An aspartate sits toward the end of an acidic helix on our target, with a leucine right beside it, so a binder meets charge and hydrophobic surface side by side. The target is a nitrate reductase delta subunit from unclassified Chloroflexota, or possibly one domain of it.

Here is the target sequence: MGVYGLLAEAFTYPHPALLAELQAGLAGLGRRHPAQPGLAAFCTRIARLSLEEWEELATRTLDLSPAAAPYVGFQIWGDSYPRGEFMSKLNRAMYELDIDPAGELPDHVTPVLRYLDAAAAPLPELVEHLPVAVTRMLAILREKDQDNPYVSLFEAVLAAAEGLRVKA

We start from this 73-residue minibinder: MSEKIAKLFADKLKNLDPSDVEAFIRVINKFYRRHAKRDPEEFRKFLKKLLEALKENDEGSDIIIEYIIKLLN

That aspartate is the target's D63, and its neighbor is L64. The helix also carries E52, E53, E55, E56, T59 and R60, while nearby loops supply Y13, P66, Y71 and G103 to L105. Every structure here is a prediction, and every outcome is inferred from those structures, never measured. All mutations are in the binder.

## Design 1: K30E

We begin with K30E, in the binder's second helix, where the lysine forms salt bridges with the target's D63 and E104. Predicted binding is about unchanged, and we keep the starting design. E30 hydrogen-bonds to the target's Y71 instead, and the binder's R26 pairs with the target's D79, which may offset the lost bridges.

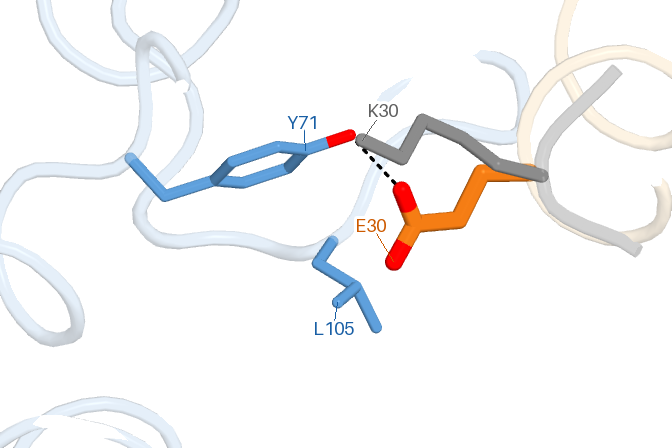
K30E near the target's Y71 and L105, with the old binder overlaid on the new pose, the old side chain gray, the new one orange and target residues blue. In every panel, a dashed line is a polar contact in that particular model; the text goes by what most predictions agree on, which may be fewer bonds.

## Design 2: S2N

S2N changes a loop residue just ahead of the first helix, where serine rests against the target's E52 and hydrogen-bonds to E56. The result is a predicted gain, and this becomes the running best. N2 hydrogen-bonds to E55 and to the backbone of E52. Its longer amide side chain probably offers this acidic patch more ways to pair.

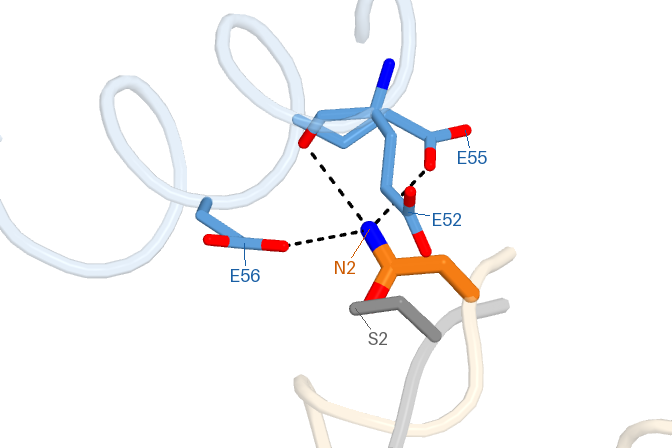
S2N beside the target's E52, E55 and E56.

## Design 3: I5A

In the first helix, I5A replaces an isoleucine lying against the target's E55, E56 and T59. This design scores far below the running best, and we keep I5. The model cannot place the mutant with confidence. Even acidic side chains have carbon stems to pack against, and alanine is probably too short to reach them.

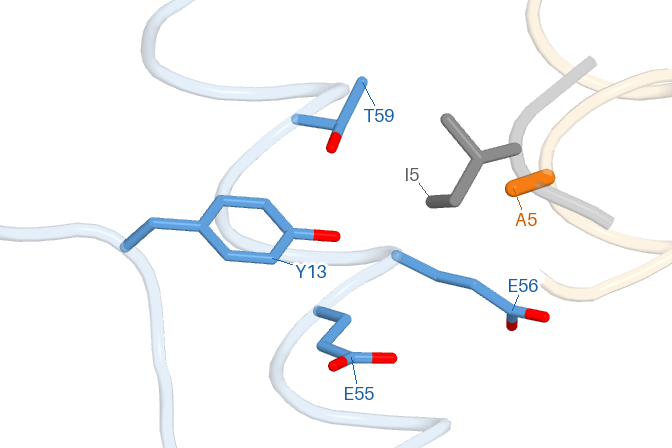
I5A with the target's Y13, E55, E56 and T59.

## Design 4: R26E

R26E reverses a charge in the second helix, where arginine only grazes the target's L105. In silico it is roughly a tie, so R26 stays. E26 finds no lasting partner, and the binder's K30 loses its bridge to D63. Position 26 seems to contribute little.

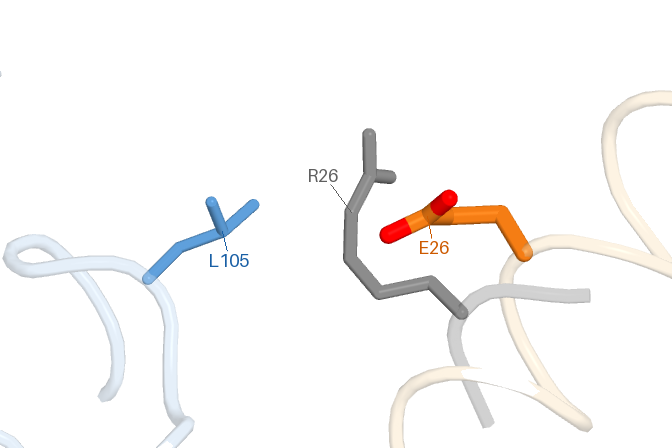
R26E near the target's L105.

## Design 5: K30H, F31N and R34F

Now we take K30H, F31N and R34F together, all in the second helix. K30 bridges to the target's D63 and E104, F31 contacts Y13, T59 and D63, and R34 leans on Y13. The predicted loss is large, and none is kept. No reliable pose emerges. Removing two positive charges and a ring may be too much for this acidic surface, but we cannot single out one mutation.

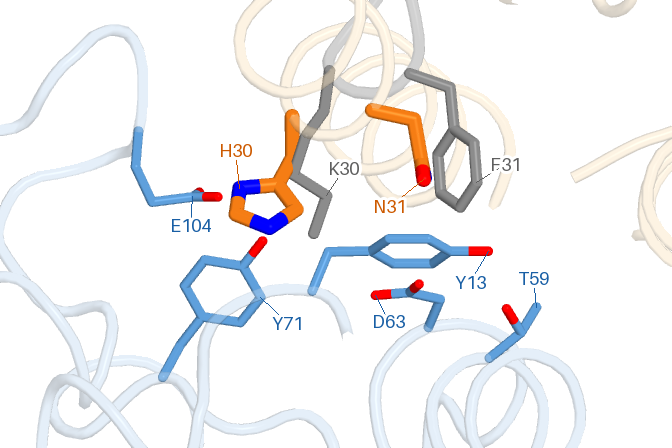
K30H and F31N among the target's Y13, T59, D63, Y71 and E104.

## Design 6: V27P

V27P falls within the second helix, at a valine that brushes the target's D63 and L64. It is predicted to weaken binding, so we leave it behind. P27 packs against L64, but the binder's N2 loses its hydrogen bonds to E52 and E55. Proline lacks the backbone NH a helix relies on, and may distort it enough to shift the binder.

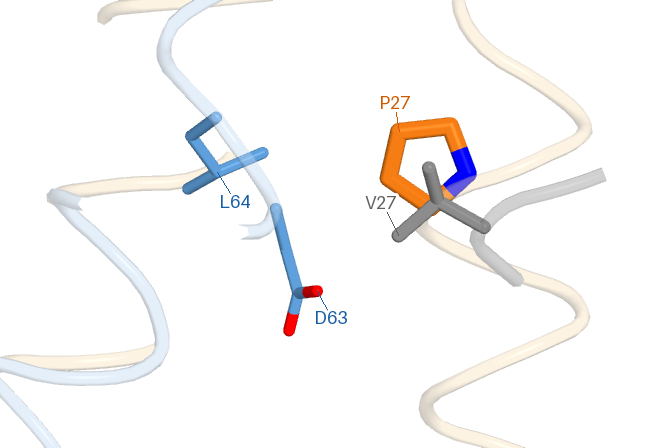
V27P facing the target's D63 and L64.

## Design 7: F31Q

F31Q alters the phenylalanine that sits against the target's Y13, T59 and D63. It outperforms the running best in silico and takes its place. Q31 touches the same residues only lightly, and N2 loses its bonds to E55, so the contacts do not explain the gain. Perhaps a flexible polar side chain is more comfortable beside D63 than a ring.

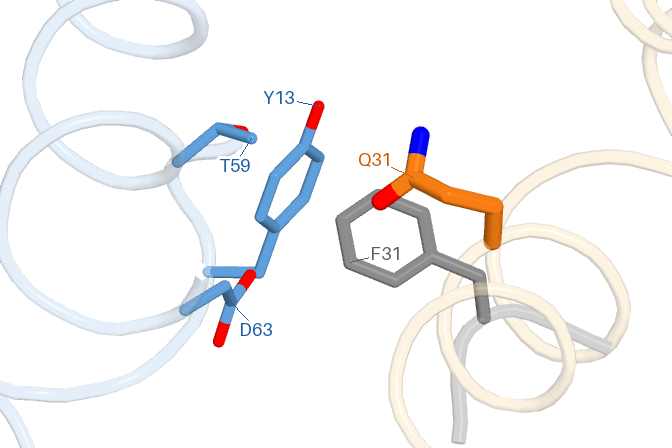
F31Q near the target's Y13, T59 and D63.

## Design 8: V27A

We return to position 27 with V27A, where the valine now presses on the target's D63. This is predicted to strengthen binding, and we carry it forward. A27 keeps that contact, while the binder's D20 and F24 reach the target's P66 and L64. Alanine is small and favors helices, which probably lets this helix settle closer.

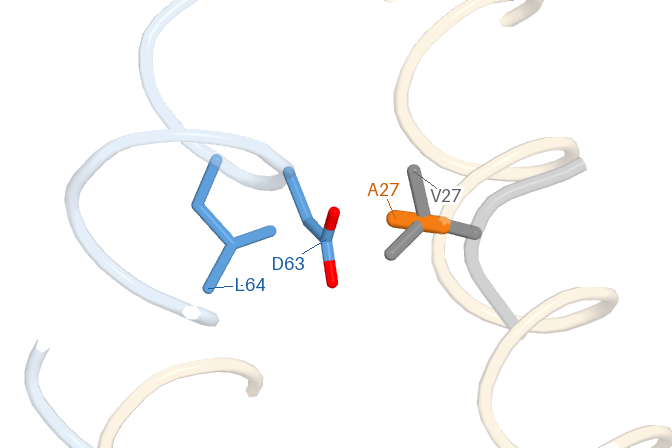
V27A opposite the target's D63 and L64.

## Design 9: H35D

Farther along that helix, H35D replaces a histidine in only faint contact with the target's Y13. The design scores below the running best, and H35 remains. D35 makes no steady contact, and nothing else changes to explain the loss. An added negative charge near an acidic target is one possible cause.

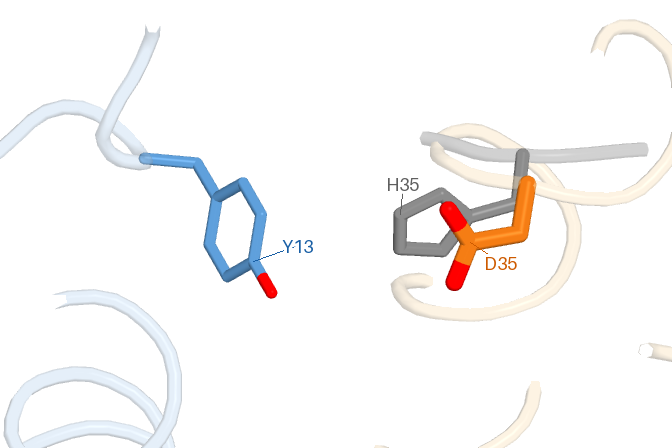
H35D near the target's Y13.

## Design 10: L8M

Back in the first helix, L8M changes a leucine packed against the target's E56 and T59. The prediction hardly moves, so we retain L8. M8 keeps E56 and trades T59 for R60, suggesting that either hydrophobic side chain can cover this stretch.

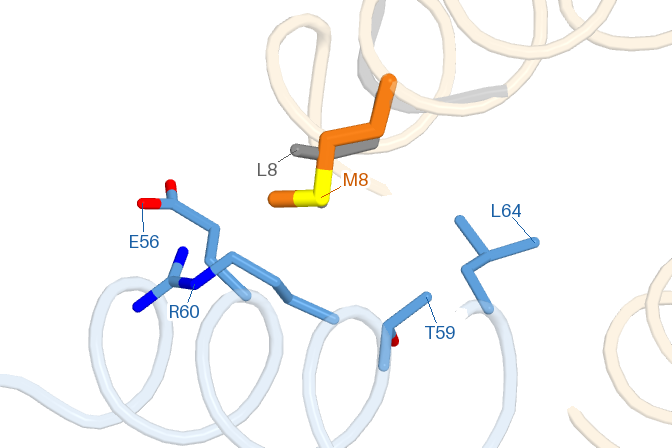
L8M along the target's E56, T59, R60 and L64.

## Design 11: K12Q

K12Q removes a charge from the first helix, where lysine rests on the target's P66. It scores level with the running best and is not adopted. Q12 hydrogen-bonds to the backbone of L64, apparently an even exchange for the lost packing.

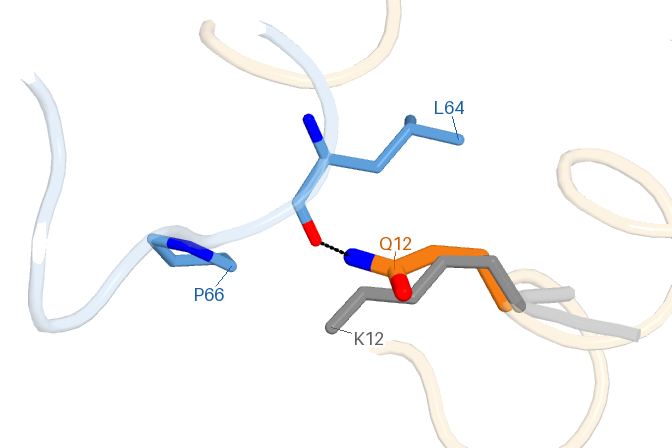
K12Q beside the target's L64 and P66.

## Design 12: R26A

R26A trims the arginine lying against the target's L105. We see neither a predicted gain nor a loss, and R26 stays. A26 has no stable contact with the target. Since glutamate is tolerated here too, the L105 contact looks dispensable.

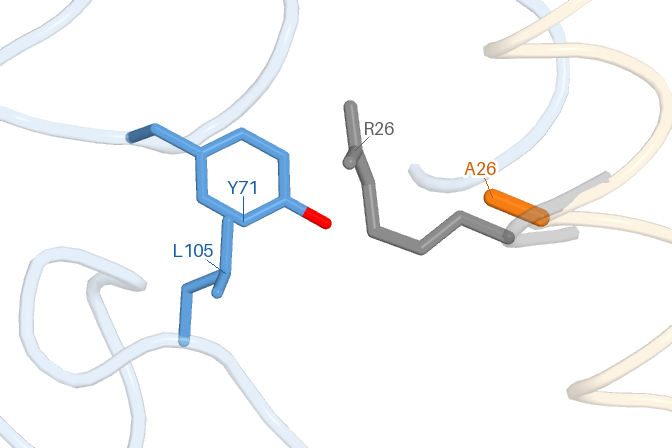
R26A near the target's Y71 and L105.

## Design 13: N2Y

N2Y swaps out the asparagine that now hydrogen-bonds to the target's E56 and the backbone of E52. It underperforms in silico, and we keep N2. Y2 holds no steady contact. Tyrosine's hydroxyl sits beyond a bulky ring, probably too far out to make the short-range bonds available to serine and asparagine.

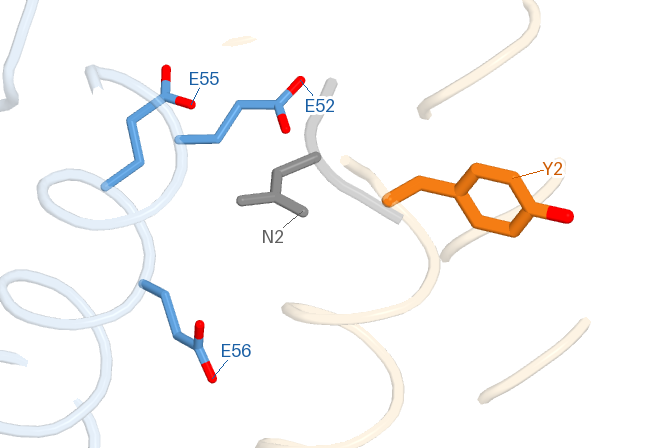
N2Y by the target's E52, E55 and E56.

## Design 14: K4R, L16I and A23T

Next come K4R, L16I and A23T together. K4, in the first helix, lies against the target's E56, while L16 in a loop and A23 in the second helix have no regular target partners. The combination brings a predicted gain and becomes the running best.

R4 forms salt bridges with E53 and E56 and packs against E52. T23 reaches P66, and I16 still makes no steady contact. Arginine's broad charged group plausibly suits clustered glutamates, but no mutation here is tested alone, so the credit belongs to the set.

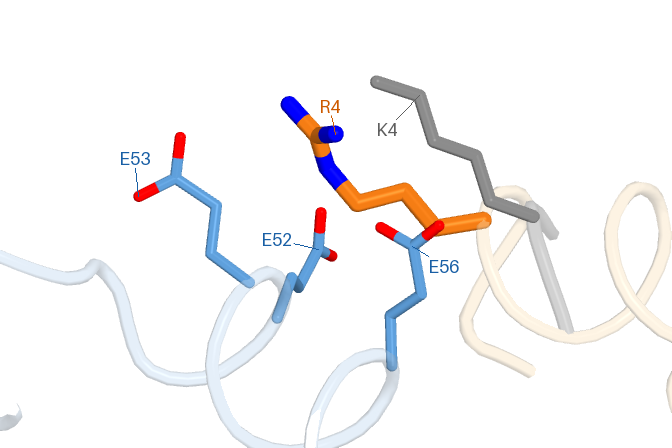
K4R among the target's E52, E53 and E56.

## Design 15: A27E

A27E replaces the alanine nestled against the target's D63 and L64. It scores far below the running best, so A27 stays. E27 still touches both, but brings its negative charge close to D63, and the binder's D20 loses contact with P66. Repulsion and extra bulk probably combine in this tight spot.

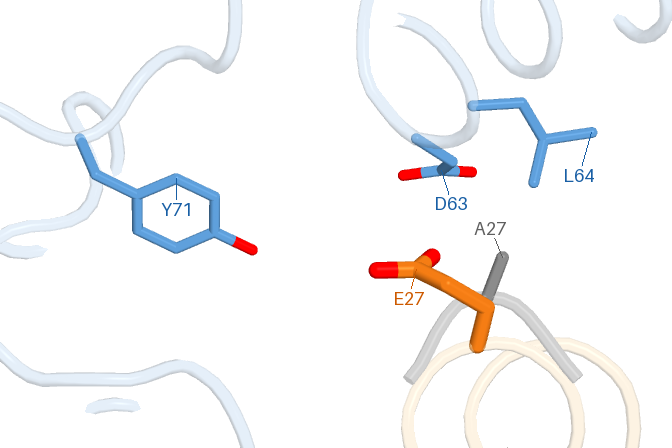
A27E with the target's D63, L64 and Y71.

## What the target wants

The overall best is design 14, carrying S2N, K4R, L16I, A23T, V27A and F31Q. It scores far above the start, with a confidently predicted interface.

Its sequence is: MNERIAKLFADKLKNIDPSDVETFIRAINKQYRRHAKRDPEEFRKFLKKLLEALKENDEGSDIIIEYIIKLLN

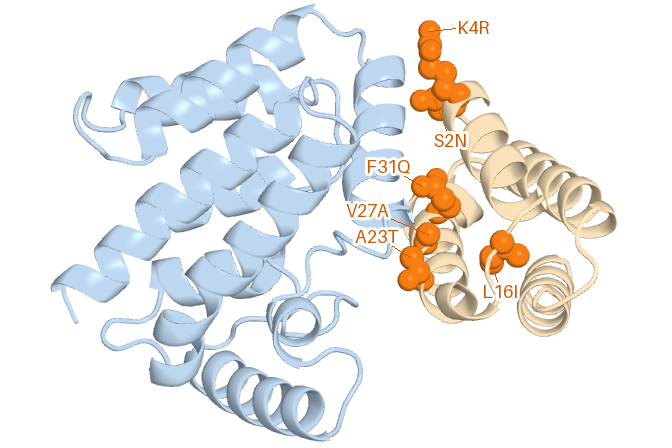
The whole final complex, with the target pale blue, the binder pale orange and side chains that differ from the start as orange spheres.

Against the target's glutamates from E52 to E56, the predictions favor a compact hydrogen-bonding side chain at binder position 2, best as asparagine, and hydrophobic bulk at 5. Arginine at 4 and threonine at 23 belong to a favored combination, though their separate worth is unknown.

Around the target's D63 and L64, the predictions favor a small, uncharged, helix-friendly residue at 27, and glutamine over phenylalanine at 31. The binder's L8, F9 and F24 cover L64, while K30 and R34 form salt bridges with D63, although reversing K30 alone in the starting design makes little difference. Positions 8, 12 and 26 tolerate the substitutions tried.

The predictions argue against tyrosine at 2, alanine at 5, proline at 27, an acid at 27 or 35, and the combined K30H, F31N and R34F change.